# Nanobody mutations at the interface with an Arthrobacter Rv3235 family protein

The site on this Arthrobacter Rv3235 family protein posed a mixed chemical problem: tryptophans and leucines, which favor burial, lay among arginines and glutamines, which need water or polar partners. All structures, and whether each change raised, lowered or preserved binding, were computed rather than measured.

Target sequence: MSQLKGQVHRLVQAIMEALNGSRPLQQLSRWMEPELFASLQLRRALVQESQEHFGRSRPSPYADAHVQSVHAQCPTSQIVEATAVVRCRKRTRAVAIRMEARRTSWIVTALEIG

Starting nanobody: QVQLQESGGGLVQAGDSLRLSCTTSGSSVSDYNVGWFRQAPGEEREFGASIPTFGPIVYADSVKGRFTISRDNAKNTVYLQMNSLKAEDTAVYYCAAIPAFPDDDPDDEDYWGQGTQVTVSS

Co-folded model of the target and the binder:
């Protein structure tokens, strides 16, 4: 439904912004499994280390990310599986996301960035 | 920012019903999951029920079948219909607005009302 697609859109956009540095990554910790969040922290740290070493000659692989479309399904009432098409400065990426319902929120339990 | 105000609490007898209201202002509630929590004296705050922006309504086992949560977005209000009340339901009841997704506000905190007392006498 459109409410679901809209929320997935905003969540994926926030994830891409956190990876490219335009959003505080810590903001996302409450929306995802701790192990998944730790993997995102590592991914961003590696990008930041590369940018500090090479300066502006190697922009973020996630620069200027914009979610263009979302396809979402609910295999059960407690599971969302979705794919977002994300345009970045250099190329378009597919982002696959799985969310599971909890008491007061949906939590990202799996994430694949192409 | 969203501000929350609970109402509808009071003193009732076991077996009675009450309807609590949580009215929001300051921001649209469409971006928030809303939950009802309760706290008896000397105890930790306990989850009761929640109604998300989408997906399943959740109830704690202790209230399932007796309490019903509902949302009226046109009135910016979430209700908790409490039926078949028991002495164990005596508590201060709080509503909370929990961000459904990250937004541009760097302080994605939960927002809490001041609470309303429910007392169930036997």
């Amino acid at each position: 439904m459109s409410q679901l697609k809209g929320q997935v859109h905003r969540l994926v956009q926030a994830i891409m912004e956190a990876l490219n540095g335009s959003r505080p990554l810590q903001q996302l910790s409450r929306w995802m499994e701790p192990e998944l969040f730790a993997s995102l922290q590592l991914r961003r740290a590696l990008v930041q280390e590369s940018q500090e070493h090479f300066g502006r000659s190697r922009p973020s692989p996630y620069a200027d990310a914009h979610v263009q479309s979302v396809h979402a399904q609910c295999p059960t009432s407690q599971i969302v599986e979705a794919t977002a098409v994300v345009r970045c400065r250099k190329r378009t990426r597919a982002v696959a996301i799985r969310m599971e319902a909890r008491r007061t929120s949906w939590i990202v339990t799996a994430l694949e960035i192409g | 920012q969203v501000q929350l105000q609970e109402s509808g609490g009071g003193l009732v007898q076991a077996g009675d019903s009450l309807r609590l209201s949580c009215t929001t202002s300051g921001s649209s509630v469409s971006d928030y999951n809303v939950g009802w929590f309760r706290q008896a004296p000397g105890e930790e705050r306990e989850f009761g029920a929640s109604i998300p922006t989408f997906g399943p309504i959740v109830y704690a086992d202790s209230v399932k079948g007796r309490f019903t949560i509902s949302r009226d977005n046109a009135k910016n209000t979430v209700y908790l219909q409490m039926n078949s009340l028991k002495a164990e339901d005596t508590a201060v009841y709080y509503c909370a607005a929990i961000p459904a997704f990250p937004d541009d506000d760097p302080d994605d905190e939960d927002y809490w009302g001041q609470g309303t007392q429910v007392t169930v006498s036997s």

Numbering ran sequentially along each chain, without an antibody scheme. Residues belong to the nanobody unless marked as the target's. Each variant was built on the template, the best design up to that point.

## CDR3 and the target helices

Variant 1 combined D31N in CDR1 with D105V in CDR3. D31 had grazed target R10, and the D105 backbone had hydrogen-bonded to target Q27. Carrying both mutations, the nanobody was probably a weaker binder than the template. Neither new residue held a steady contact, and valine may have altered the loop's conformation.

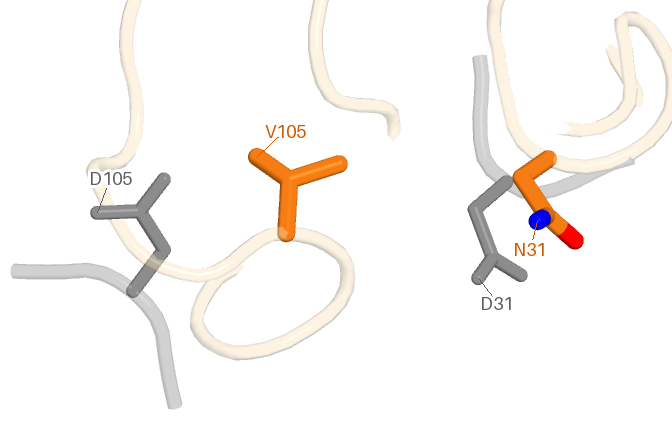
D105V and D31N, with the old binder laid onto the new pose, old side chains gray and new ones orange; target residues, blue elsewhere, were too distant to draw. Each close-up shows one of several predicted models, with close polar atoms joined by dashes; a bond that most other predictions lack is treated as absent in the text.

Variant 2 carried I98S, F101Q and D103E. I98 had rested on target T104 and F101 on target Q7 and R10, while the D103 backbone bonded to target R23 and Q27. Predicted affinity declined sharply. No reliable pose emerged, so blaming the loss of two hydrophobic side chains remained conjecture.

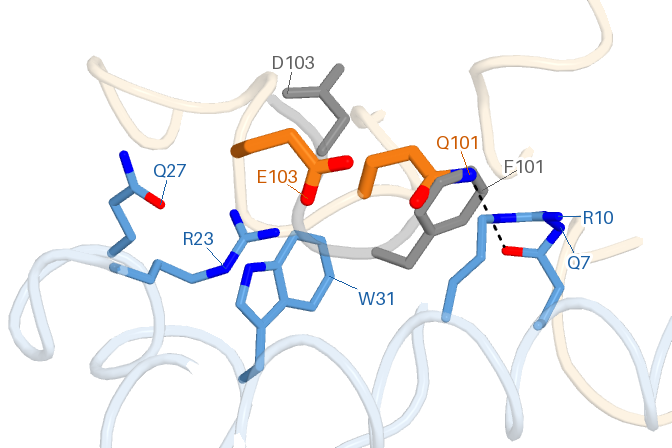
F101Q and D103E with target Q7, R10, R23, Q27 and W31.

Variant 3 introduced D31T, P99I and D110K. D31 had lain near target R10, P99 against target W31, and D110 in a salt bridge with target R30. In silico, affinity declined relative to the template. I99 retained its partner, but T31 and K110 had none. Charge reversal beside target R30 was a plausible cost, although E109 took over the bridge.

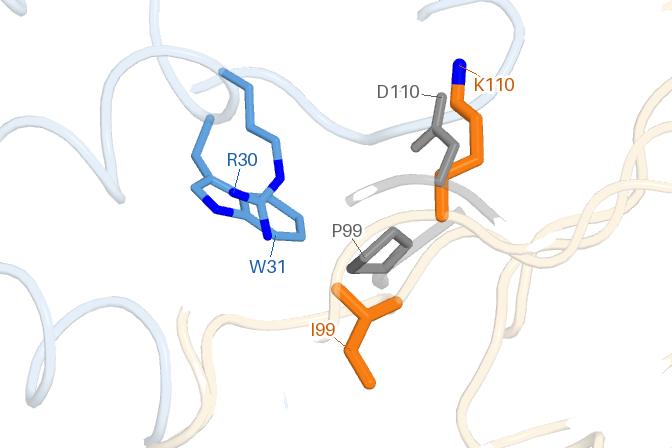
P99I and D110K with target R30 and W31.

Variant 4 paired A100I with P102M. A100 had brushed target Q7 and W31, while P102 nestled against target L11, A14, L28 and W31. The pair yielded a binder predicted to grip less firmly. M102 kept those contacts and I100 formed a backbone bond with target W106, but T53 and F54 lost target Q7, suggesting that the added bulk displaced CDR2.

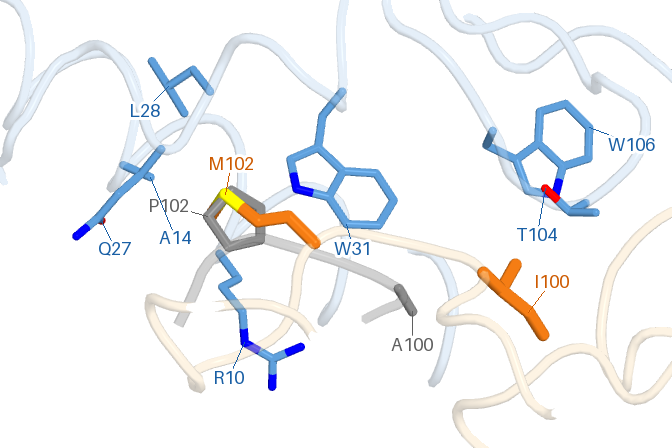
P102M and A100I with target A14, L28, W31 and W106.

## CDR2 and the target hairpin

Variant 5 carried P52L, F54Y and V58F. P52 had lacked a steady partner, F54 had contacted target Q3, L4, Q7 and W106, and V58 had touched target R103. This nanobody was probably a stronger binder and became the template. L52 lay against target A101, T104, S105 and W106, and F58 spanned target A101 to R103, whereas Y54 kept only target L4 and W106. Fuller coverage of this hairpin likely helped, though no mutation was tested alone.

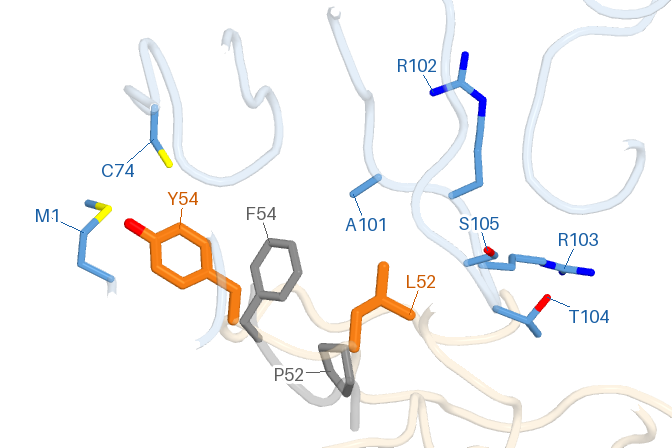
F54Y and P52L with target C74 and A101 through S105.

Variant 6 combined T53Y, P56Y and F58D. T53 had hydrogen-bonded to target Q7 and W106, P56 had touched target A101 and W106, and F58 had covered target A101 to R103. Computed affinity declined. Y53 reached target Q3 and Q7, Y56 bonded to target Q78, and D58 formed a salt bridge with target R103. These gains apparently did not repay the lost hydrogen bonds and aromatic packing.

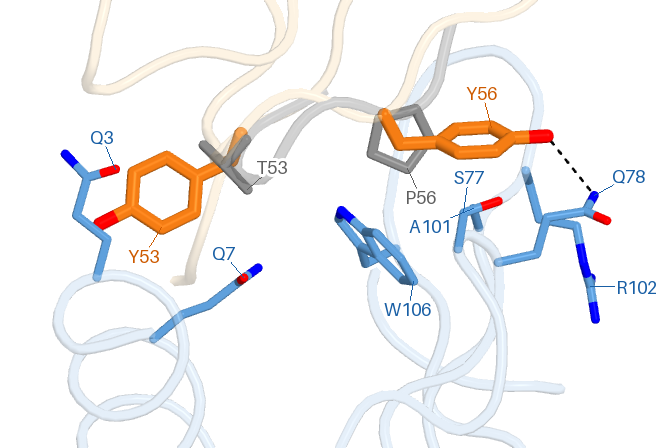
P56Y and T53Y with target Q3, Q7, S77, Q78, A101 and W106.

## The outer edge of CDR3

Variant 7 introduced D103S, D104P and P106G. Target R23 had engaged the D103 backbone and the D104 carboxylate, while P106 skimmed target Q27. In silico, affinity improved, and all three mutations entered the template. S103 preserved the backbone bond, but P104 and G106 made only glancing contact. The contacts did not explain the gain, which came despite a lost salt bridge and may have reflected loop geometry.

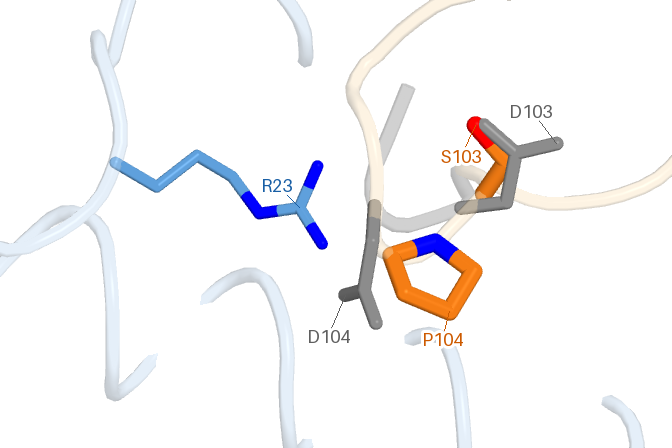
D103S and D104P with target R23.

## Across the hairpin and helices

Variant 8 paired the reversion L52P with P99I. L52 had contacted target A101 and T104 to W106, and the P99 backbone had bonded to target W31. The resulting binder was predicted to grip far less firmly. I99 leaned on target W31, but P52 had no steady contact and T53 lost its bonds to target W106. Uncovering the hairpin was a likely cost, although P99I could have contributed.

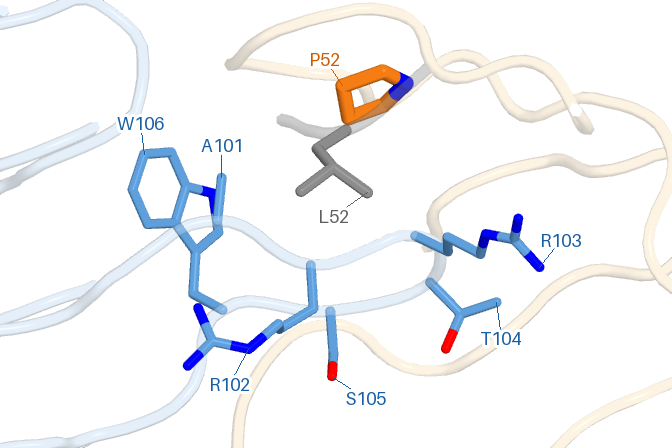
L52P with target A101 through W106.

Variant 9 carried Y54R, F58V and P102S. In the template, Y54 had packed and hydrogen-bonded along target Q3, L4 and Q7, F58 had covered target A101 to R103, and P102 had met target L11, A14, L28 and W31. This nanobody was probably a much weaker binder. R54 retained only target L4, V58 only target R103, and S102 offered just a backbone bond to target R10. Losing nonpolar contact at three places plausibly added up, even though F101 shifted toward the vacated patch.

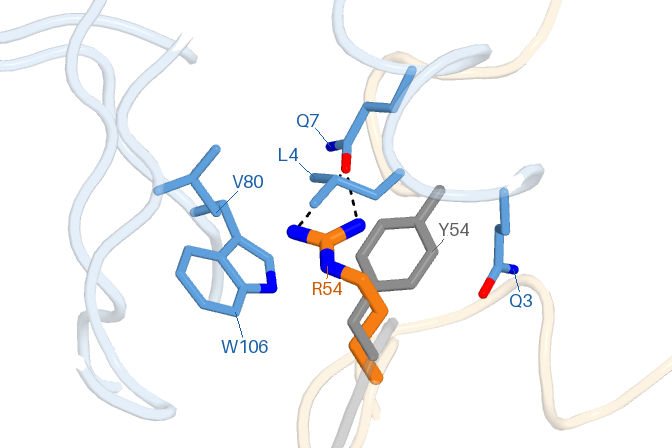
Y54R with target Q3, L4, Q7, V80 and W106.

Variant 10 combined F58V, F101Y and D108N. F58 had lain along the hairpin, F101 against target Q7 and R10, and D108 against target W31, its backbone bonded to target R30. Modelled affinity declined. N108 kept both contacts and Y101 hydrogen-bonded to target R10, but V58 reached only target R103. Reduced hairpin coverage was again a possible cause.

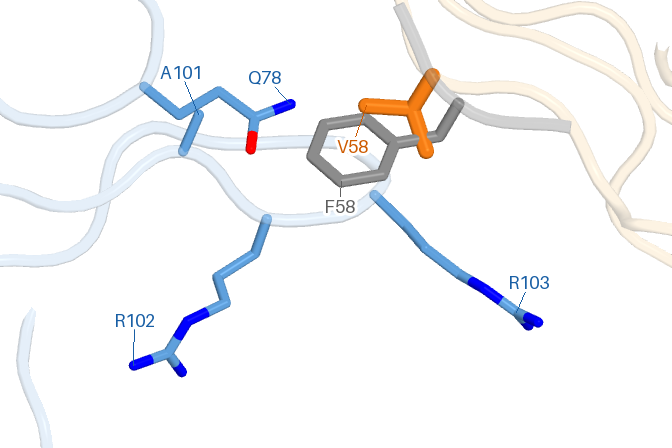
F58V with target Q78, A101, R102 and R103.

Variant 11 introduced P104V and D108A. P104 had grazed target R23, and D108 had engaged target R30 and W31. In silico, affinity fell below the template's. Both replacements kept these contacts, but P99 lost its bond to target W31 and P102 left target A14, suggesting an indirect effect on CDR3 shape.

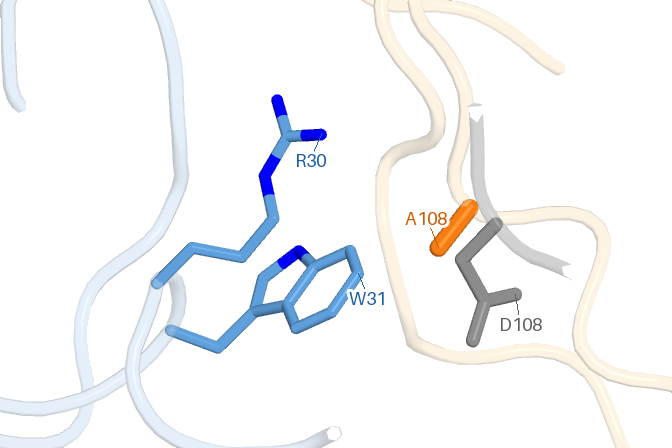
D108A with target R30 and W31.

## CDR1 and neighboring CDR2 positions

Variant 12 paired S30K with L52Q. S30 had hydrogen-bonded to target Q3, and L52 had covered target A101 and T104 to W106. The pair yielded a binder expected to hold less firmly. K30 found no steady partner, while Q52 bonded to the backbone of target R102 and touched target S105. T53 again lost its bonds to target W106, consistent with a polar amide substituting poorly for leucine.

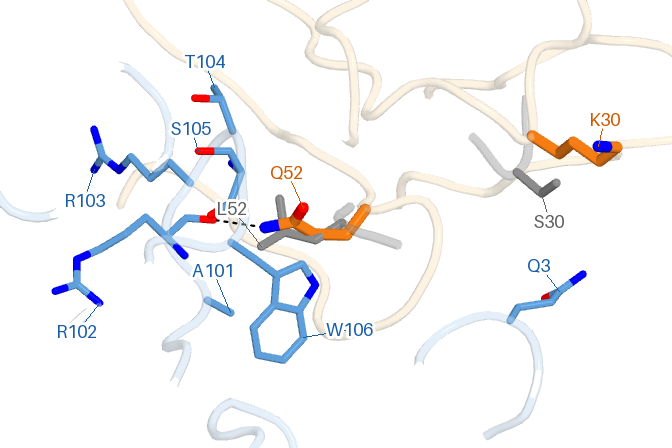
L52Q and S30K with target Q3 and A101 through W106.

Variant 13 carried S30G, Y54R and P104K. S30 had bonded to target Q3, Y54 had engaged target Q3, L4 and Q7, and P104 had skimmed target R23. This nanobody probably bound about as well as the template, which was retained. R54 again touched only target L4, but the G30 backbone bonded to target Q7, and target R10 gained packing from K104 and a salt bridge from D31. Either these gains compensated or the tyrosine mattered little.

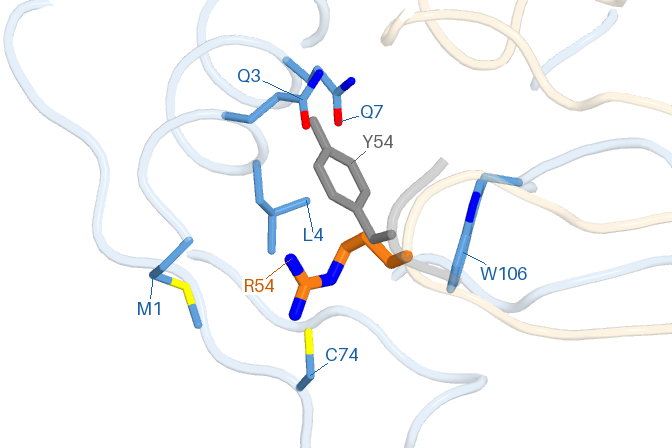
Y54R with target Q3, L4, Q7, C74 and W106.

Variant 14 combined V29L and P56A. V29 had made no steady contact, whereas P56 had rested on target A101 and W106. Predicted affinity improved, and this variant became the template. L29 stayed off the target, A56 met target Q78, and D31 gained hydrogen bonds to target Q3 and Q7, although P102 left target A14 and L28. The loops may have settled more favorably, through either mutation or both.

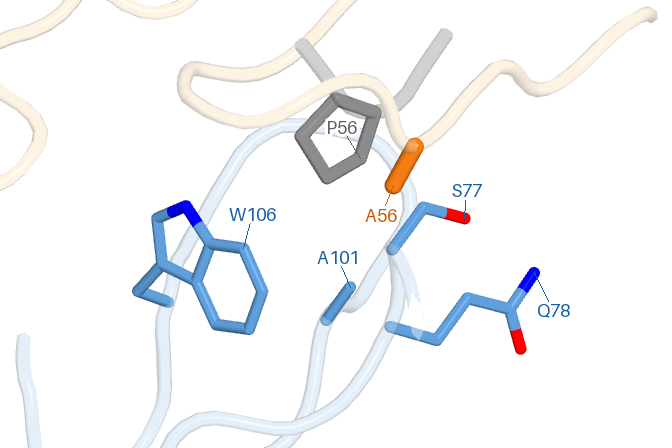
P56A with target S77, Q78, A101 and W106.

## CDR3 between helix and strands

Variant 15 introduced S30I, P99Y and F101M. The S30 backbone had bonded to target Q3, P99 had engaged target R30 and W31, and F101 had sat among target Q7, L11, M99 and W106. In silico, affinity declined steeply. I30 touched target Q3, Y99 scarcely reached the proline's partners, and M101 kept all the ring's partners except target W106. Loss of aromatic contact and of proline's backbone restraint may both have mattered.

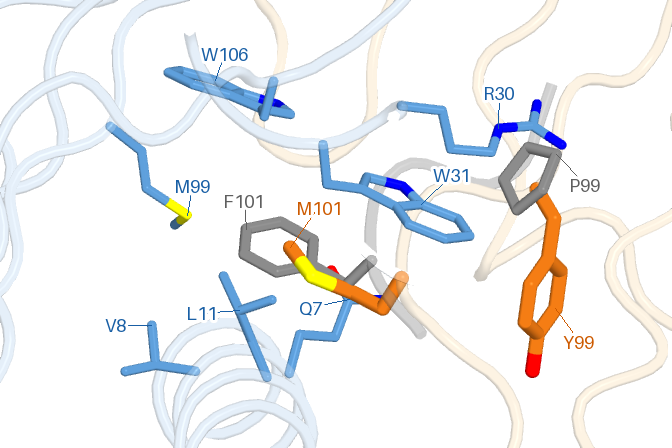
F101M and P99Y with target Q7, L11, R30, W31, M99 and W106.

Variant 16 carried L52I, F101L and D108S. L52 had contacted target A101, T104 and W106, F101 had met target Q7, L11, M99 and W106, and D108 had engaged target R30 and W31. The mutations yielded a binder predicted to grip far less firmly. S108 preserved its contacts, but I52 lost target A101 and L101 touched only target Q7 and R10. Hydrophobicity without the matching shape appeared insufficient.

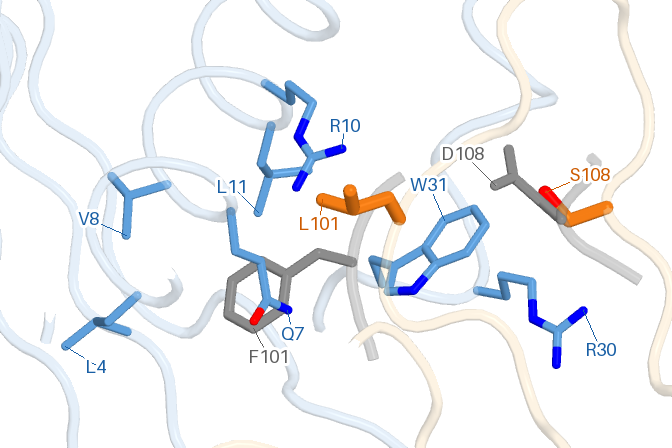
F101L and D108S with target Q7, R10, L11, R30 and W31.

## The interface as a whole

Variant 14 was the best design, with far better predicted binding than the start and a confidently modelled interface. It had accumulated V29L, P52L, F54Y, P56A, V58F, D103S, D104P and P106G.

Final sequence: QVQLQESGGGLVQAGDSLRLSCTTSGSSLSDYNVGWFRQAPGEEREFGASILTYGAIFYADSVKGRFTISRDNAKNTVYLQMNSLKAEDTAVYYCAAIPAFPSPDGDDEDYWGQGTQVTVSS

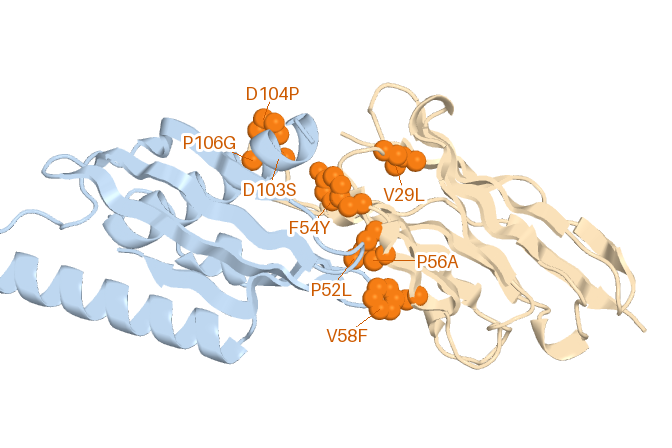
The final complex, with the target pale blue, the binder pale orange and side chains that differ from the start as orange spheres.

Because mutations always came in groups, preferences at single positions remained inferences. The predictions favored closely fitted nonpolar side chains: leucine at 52 and phenylalanine at 58 on the target hairpin, phenylalanine at 101 between helix and strands, and prolines at 99 and 102 beside target W31. Polar contacts surrounded this core, with T53 bonded to target W106, D31 to target Q3 and Q7, and an acidic D110 paired with target R30. Tyrosine suited position 54 but seemed replaceable, and a small residue sufficed at 56.

The predictions disfavored variants that shrank, reshaped or added polarity to the core side chains, placed lysine at 110, or replaced D108, even when its contacts survived. New hydrogen bonds or salt bridges were generally a poor exchange for packing at positions 52, 58 and 101.